# Nanobody mutations at the helical face of an HPt domain

The nanobody covered a largely helical surface of an HPt domain-containing protein from Campylobacterota, where a patch of phenylalanines and leucines lay among polar and charged side chains. None of these binders was made or tested in a laboratory; their structures and binding effects are predictions.

Target sequence: MGTLMKESLDIAAEKFKSFGFNEEQINQLLATGKRDLEQEIEKLKTLLAEDSFNHEKINQSLHAIKGLLYNLGNNEAGDIMAELKNNQDSSEQINKIKKTLNL

Starting nanobody: EVQLVESGGGLVQPGGSLRLSCAASGFTDDYYISYWVRQAPGKGLEWVATIFQIWGLTYYVDSVKGRFTISRDNAKKSLYLQMNSLRAEDTAVYYCARDGSYYDSSGYYHGGGVYRGQGTLVTVSS

Here is the predicted structure of the unmutated complex.
Amino acid sequence: MGTLMKESLDIAAEKFKSFGFNEEQINQLLATGKRDLEQEIEKLKTLLAEDSFNHEKINQSLHAIKGLLYNLGNNEAGDIMAELKNNQDSSEQINKIKKTLNL
Amino acid sequence: EVQLVESGGGLVQPGGSLRLSCAASGFTDDYYISYWVRQAPGKGLEWVATIFQIWGLTYYVDSVKGRFTISRDNAKKSLYLQMNSLRAEDTAVYYCARDGSYYDSSGYYHGGGVYRGQGTLVTVSS
């Protein structure tokens, strides 16, 4: 989680500079993106700790995490989330989700 | 196939107003950033305004603050730029753009990227 978050925020800062945003605007966007990504990862962590998996909600959470990563400009991590979302129907893929997100 | 189509450009006197529209089609993902850029004759692209879809936050280049308003209509899948108090230096081709991902009509996933329309010309002249 910490490495993914740091990488994503570093990428996002450069992306937002390229749009012409000033430092205050960038800091606001980074704070908003960090908060939302943390919240979605915590939501997914809770779903993965349940006795039986709600695959629909897990898929929704992976979709949201993917979208937030793209908003921050971390396209590589977003693509990984898209692959995990498409393959989360087995216990093997659930374990891959946990490993990828360091849960 | 994804498509962005701008409209609403034209000739207007200084101090006048125009409203630009951008219709989006073929996009199926909810997580995107929409923005307007412009290109004055003989110059490079200049960012004008941004709206973040999921947060609703808006940002503007300093030269247009207080005069331009970016907005969207989620039901119509449309992006707008209201331009008031127009000046000669606002003369440009205006493009709407979208940064994000989507699934195409065949279900193939397209990762993050920038999509831009053909543009609409705004001329501000006496």

Numbering is sequential along each chain and follows no antibody scheme. Initially, the binder's CDR2 loop covered target F16, F21, L29 and L68, CDR1 reached F19 and the stretch from H63 to N71, and CDR3 met K15, Y70 and A82. Each variant was built on and compared with the current lead, the best design up to that point.

## The hydrophobic patch beneath CDR2 and CDR1

The CDR2 mutation F52->D sharply decreased predicted affinity. Binder F52 had rested against target F16, F21 and L29, and the variant could not be placed reliably on the target. A short, charged side chain probably suited this site poorly, since burying it costs hydration without supplying a polar partner.

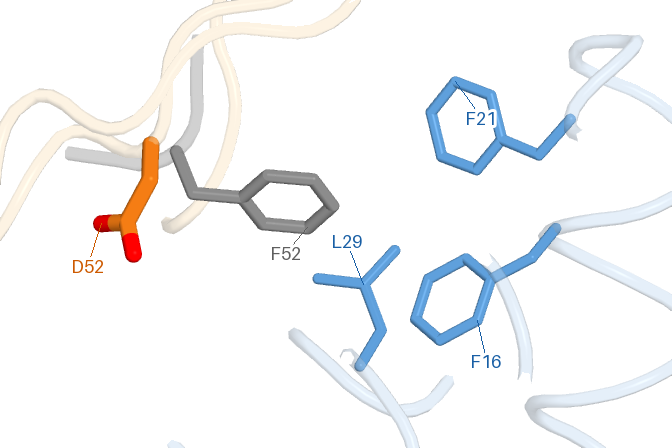
F52->D laid onto the earlier pose, with the old side chain gray, the new one orange, and target F16, F21 and L29 blue. Each close-up shows one of several predicted models, with close polar atoms joined by dashes; the description keeps to bonds found in a majority of the models.

At the same position, F52->V ranked worse. Its binding geometry was also uncertain. Valine is hydrophobic, which may explain the milder penalty, but it probably lacked the reach to span the patch as the ring had.

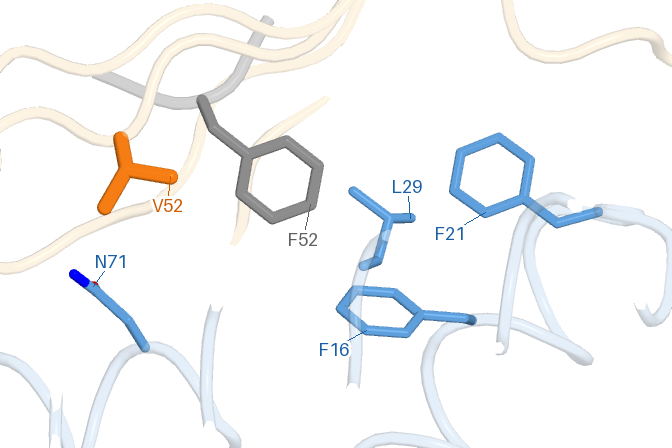
F52->V beside target F16, F21, L29 and N71.

In CDR1, I33->L was predicted to impair binding. Binder I33 had touched target F19 and N71, and no dependable pose emerged with leucine. These side chains have the same size and differ in branching, suggesting that shape mattered here. The starting design remained the current lead.

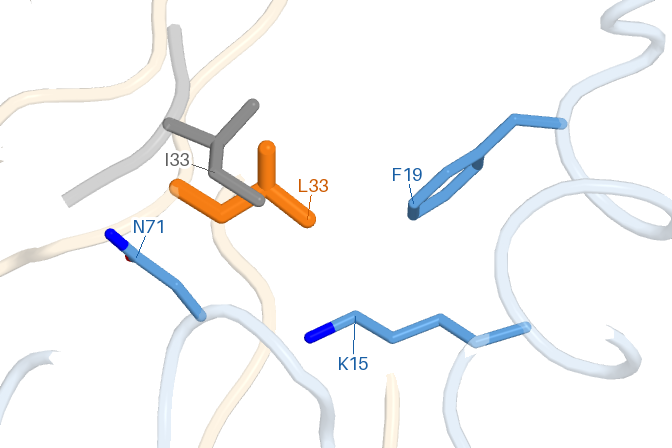
I33->L near target K15, F19 and N71.

## The polar rim facing CDR1 and CDR3

Predicted affinity increased with Y31->D in CDR1 plus Y103->A and Y109->F in CDR3. Binder Y31 had lain against target H63, A64 and G67, whereas D31 made a backbone hydrogen bond to target N71, which binder F52 now also touched. Binder Y103 had only grazed the target, and Y109 had contacted target A82 and hydrogen-bonded to Y70; neither replacement held a steady contact. The contacts did not clearly explain the gain, and no single mutation could be credited. All three were carried forward.

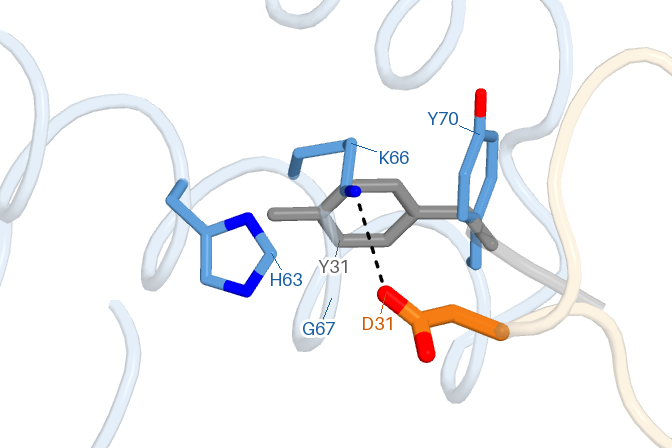
Y31->D near target H63, K66, G67 and Y70, with the old binder laid onto the new pose.

D99->E in CDR3 was predicted to improve binding greatly. Both acids formed a salt bridge with target K15, but glutamate's extra methylene may have let that pair meet with less strain. CDR2 also settled differently: binder L57 gained contact with target T32, and binder Y59 hydrogen-bonded to target Q28 while leaving L29. Framework W47 reached target G20. This variant became the current lead.

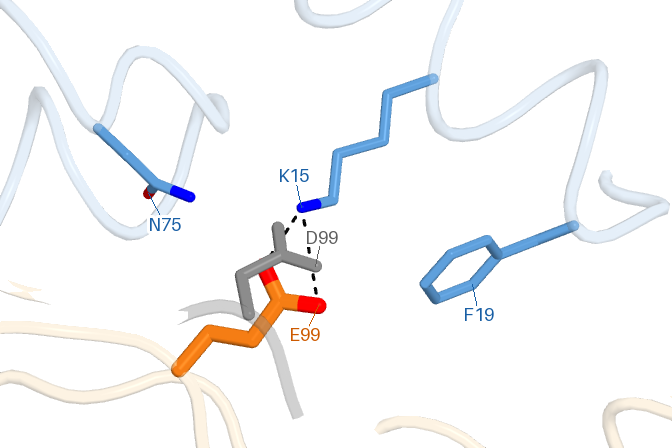
D99->E with target K15, F19 and N75.

Farther along CDR3, Y108->N decreased predicted affinity. The tyrosine had leaned on target N86, while the smaller asparagine found no lasting partner. Neighboring binder F109, which touched target K66 in the current lead, lost that contact, so the ring at 108 may have helped position the loop.

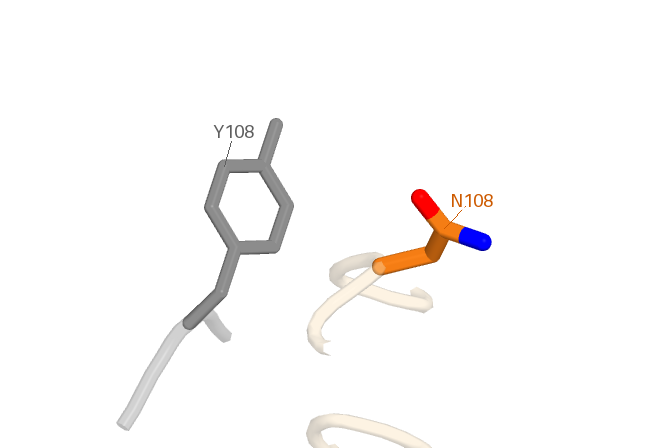
Y108->N, with the old binder laid onto the new pose and no target residue close enough to draw.

A variant combining I54->L and Y59->I in CDR2 with F109->D ranked worse. Binder D109 formed salt bridges with target K66 and K85, and L54 added target G67 to the existing L68 and N71 contacts. However, binder I59 retained only target F21, losing Q25 and the hydrogen bond to Q28. Losses around CDR2 may have outweighed the new charge pairs, which often contribute little when exposed to water.

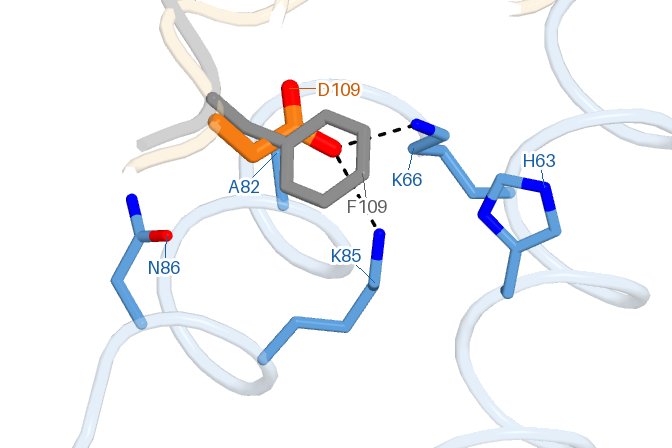
F109->D among target H63, K66, A82, K85 and N86.

Together, Y32->H, F109->Y and G112->A left predicted affinity about the same. Binder position 32 stayed at the fringe of target N71. The restored tyrosine at 109 added a hydrogen bond to target H63, and binder A112 touched target Y70 and N75 while keeping its backbone bond to D79. These additions brought no evident net benefit, and the current lead was retained.

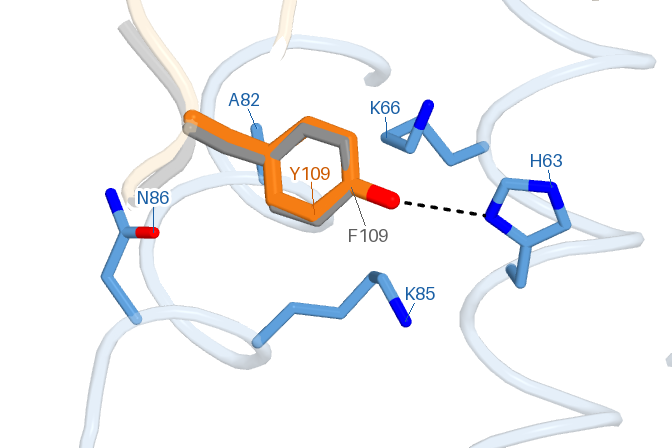
F109->Y with target H63, K66, A82, K85 and N86.

## Around target N71

Predicted affinity decreased steeply with I33->Q, I54->Y and F109->E. Binder I33, which lay against target F16 and N71 in the current lead, gave way to a glutamine hydrogen-bonded to target K15. The bulkier Y54 met target D36 and L68 but left N71, while E109 paired with target K66 and K85. Once more, new salt bridges at the edge apparently failed to offset disturbed central packing.

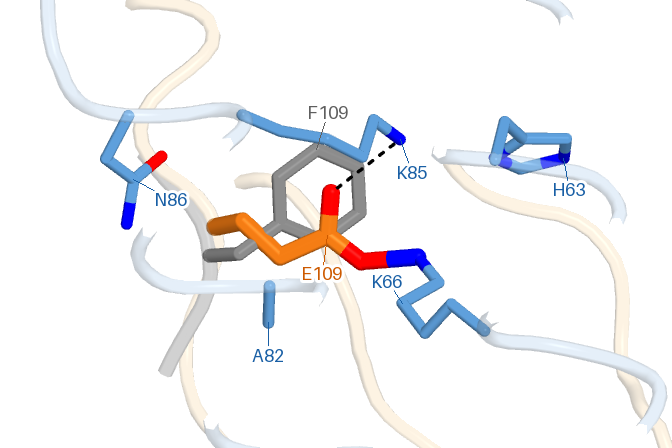
F109->E facing target H63, K66, A82, K85 and N86.

The variant carrying Y32->D, I33->P and L57->K ranked far worse. Binder D32 formed a salt bridge with target K66, and P33 touched target Y70 and N71 but not F16. Binder K57 lost leucine's contact with target T32, and I54 came away from target L68. Proline's backbone constraint may have reshaped CDR1, though its effect could not be separated from the others.

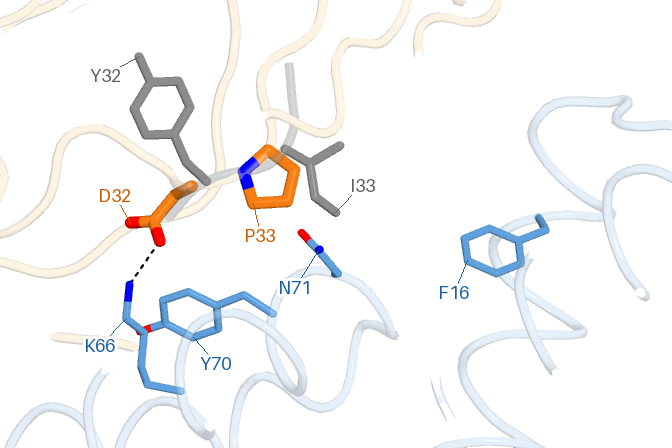
I33->P and Y32->D near target F16, K66, Y70 and N71.

Combining the reversion D31->Y with I33->L and I54->V was predicted to impair binding severely. Binder Y31 returned to target H63, A64 and G67 at the expense of the backbone bond to N71. Binder L33 touched only target F19, and the shorter V54 had no consistent partner. All three positions thus let go of target N71, a plausible contributor to the decline.

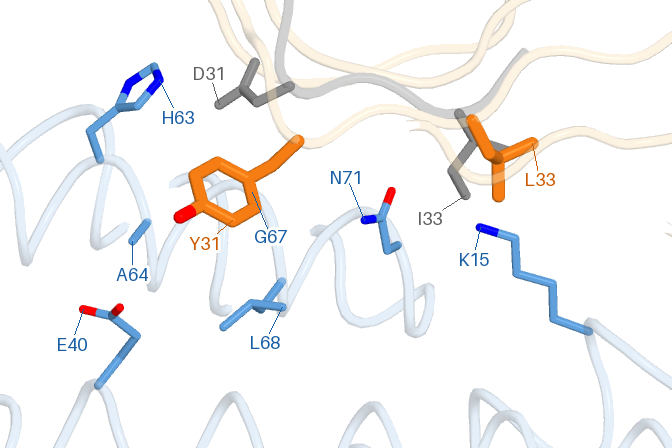
D31->Y and I33->L with target residues including K15, H63, A64, G67 and N71.

## The target's F21 to Q28 edge and the CDR3 flank

I54->T, Y59->L and S101->Y together caused a large decrease in predicted affinity. In the current lead, binder I54 had contacted target L68 and N71, Y59 had covered target F21, Q25 and Q28, and S101 had hydrogen-bonded to target K66. The variant's pose was too uncertain to interpret, leaving lost packing and crowding at 101 as possibilities only.

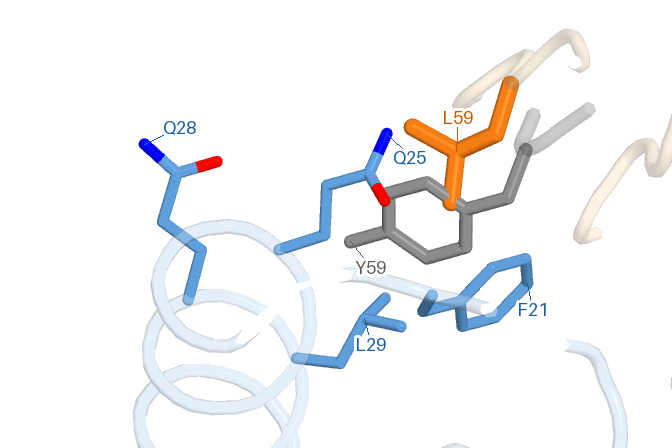
Y59->L, from the combined variant, beside target F21, Q25, Q28 and L29.

With I33->M, Y59->H and G107->T, the design ranked far worse. Binder M33 moved to target K15 and F19, while H59 kept target F21 but hydrogen-bonded to the F19 backbone instead of Q28. Binder position 107 lost its glancing contact with target N86. The whole nanobody shifted, separating its W47 and T50 from target F21 and its F52 from target L29, which suggested poorer coverage of the hydrophobic patch.

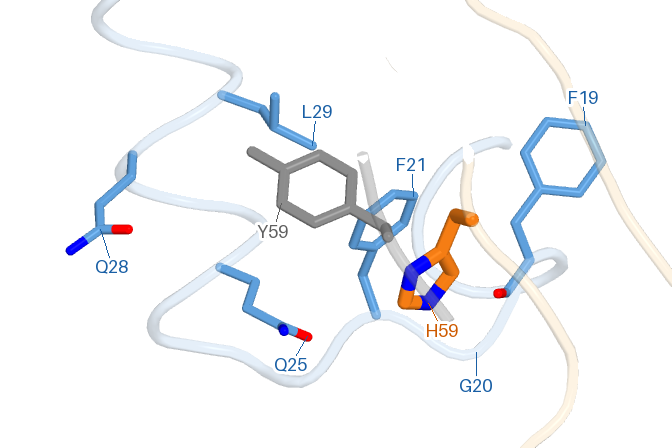
Y59->H near target F19, F21, Q25 and Q28.

On its own, Y59->L decreased predicted affinity. Leucine contacted target F21, Q25 and L29 but could not supply tyrosine's hydrogen bond to Q28, and binder L57 lost target T32. This isolated change suggested that the site suited a ring with a polar tip, able to meet both hydrophobic and amide neighbors.

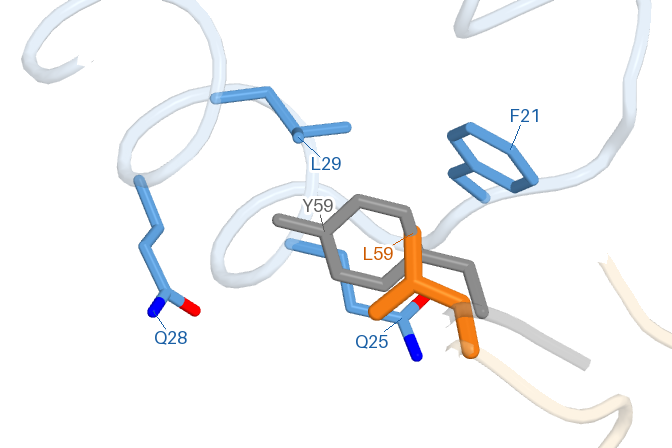
Y59->L alone, with target F21, Q25, Q28 and L29.

The CDR3 mutations G100->R, S101->T and F109->R were predicted to impair binding markedly. Binder R100 found no stable partner, and T101 lost serine's hydrogen bond to target K66. Binder F109 had engaged target K66, A82, K85 and N86, whereas R109 merely brushed target D79. Added positive charge near the target's lysines, or the loss of a flexible glycine, may have displaced the loop.

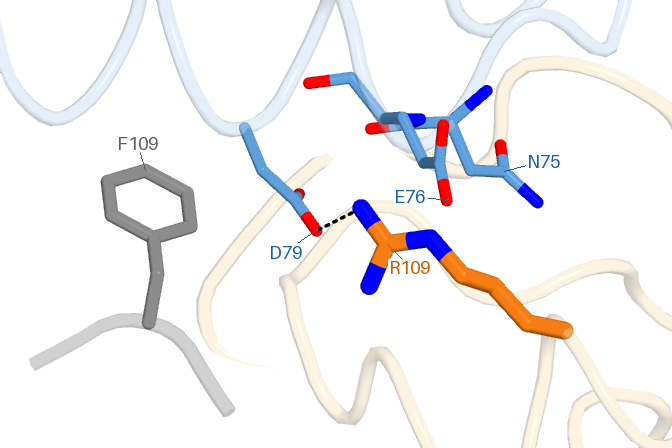
F109->R near target N75, E76 and D79, with the old binder laid onto the new pose.

A large decrease in predicted affinity followed Y32->Q, I33->T and Y108->N. Binder Q32 reached target Y70, and T33 hydrogen-bonded to target N71 but left F16. Binder N108 again lost target N86. Because Y108->N had ranked worse alone, the CDR1 changes probably explained only part of the penalty.

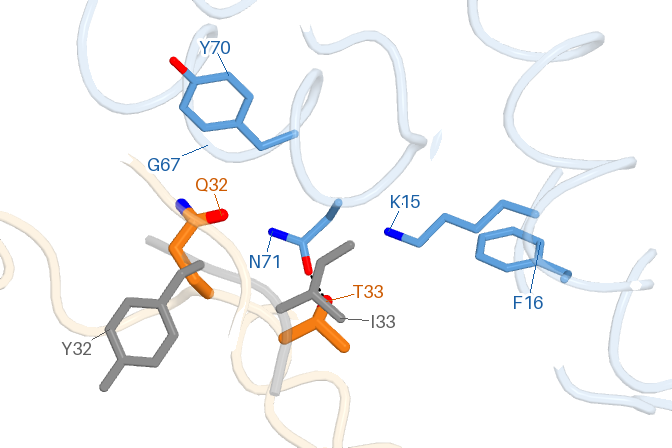
I33->T and Y32->Q with target K15, F16, G67, Y70 and N71.

The combination of I33->E, Y59->H and Y108->A ranked far worse. It replaced side chains that had touched target F16, Q28 and N86, respectively, and yielded no trustworthy pose from which to read new contacts. Disturbing all three loops together may have removed too much support. The current lead was still the variant that introduced E99.

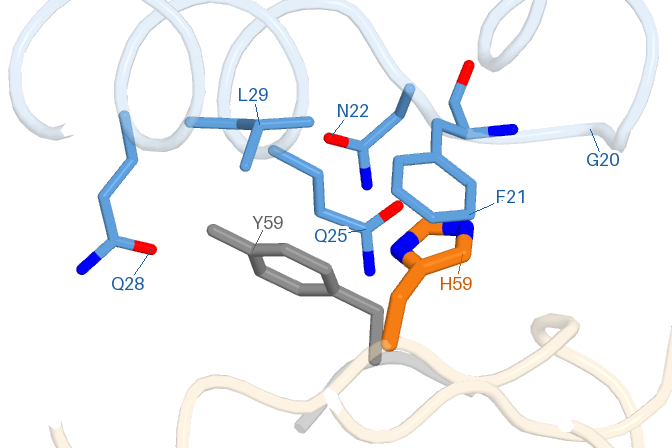
Y59->H laid onto the earlier pose, near target F21, Q25, Q28 and L29.

## Beside target Y70 and N75

Y32->D, the reversion A103->Y and G112->P were together predicted to improve binding. Binder D32 only skimmed target N71, as tyrosine had, and position 103 still made no persistent contact. Binder P112 exchanged glycine's backbone hydrogen bond to target D79 for packing against Y70 and N75. Binder F109 also gained target Y70 and Y59 regained target L29, although binder Y35 and W47 left target F19. Proline may have stiffened CDR3 in a useful shape, but it was not tried alone. This variant became the current lead.

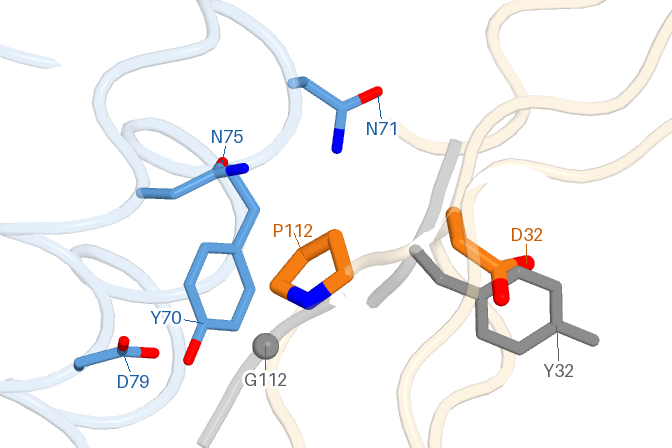
G112->P and Y32->D near target Y70, N71, N75 and D79.

Predicted affinity was essentially unchanged by S101->T. In this lead, binder S101 scarcely reached target Y70, whereas threonine, with its extra methyl group, rested against it. The contact apparently added little, and the mutation was not kept.

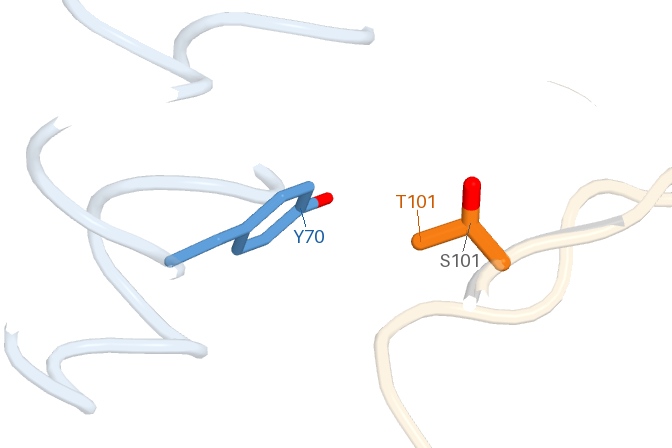
S101->T beside target Y70.

## The interface as a whole

The best design carried Y31->D, Y32->D, D99->E, Y109->F and G112->P, with position 103 back to tyrosine. It ranked far better than the starting nanobody, and its interface was predicted with confidence.

Final sequence: EVQLVESGGGLVQPGGSLRLSCAASGFTDDDDISYWVRQAPGKGLEWVATIFQIWGLTYYVDSVKGRFTISRDNAKKSLYLQMNSLRAEDTAVYYCAREGSYYDSSGYFHGPGVYRGQGTLVTVSS

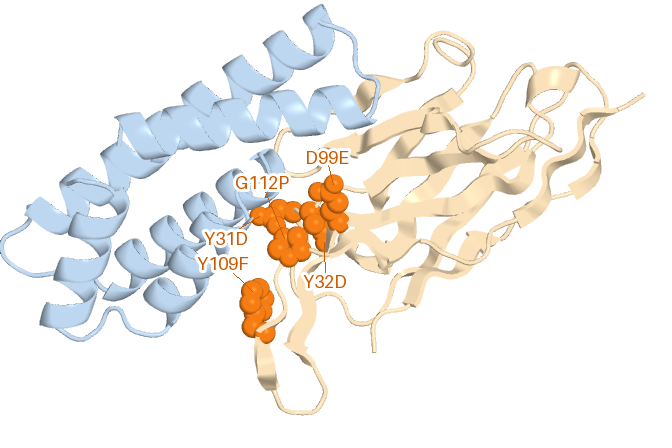
The final complex, with the target pale blue, the binder pale orange, and side chains that differ from the start as orange spheres.

The predictions favored a binder that preserved its hydrophobic center: aromatic F52 on target F16, F21 and L29, and Y59 spanning target F21 and Q28. Binder I33 beside target N71 was preferred even over leucine. Binder I54 against target L68 was only replaced in combinations, all of which ranked worse. Binder W55, which lay between target L29 and L68 and hydrogen-bonded to D36, was never varied; neither were W47 and T50 on target F21, nor D29 opposite target K66.

At the rim, the clearest predicted preference was for glutamate over aspartate at binder position 99, facing target K15. Tyrosine was favored over asparagine at 108, while D31, D32, F109 and P112 were supported only as members of groups. The predictions argued against shrinking or charging the central side chains, against the arginine-bearing CDR3 combination, and against trading central packing for extra salt bridges at the edge.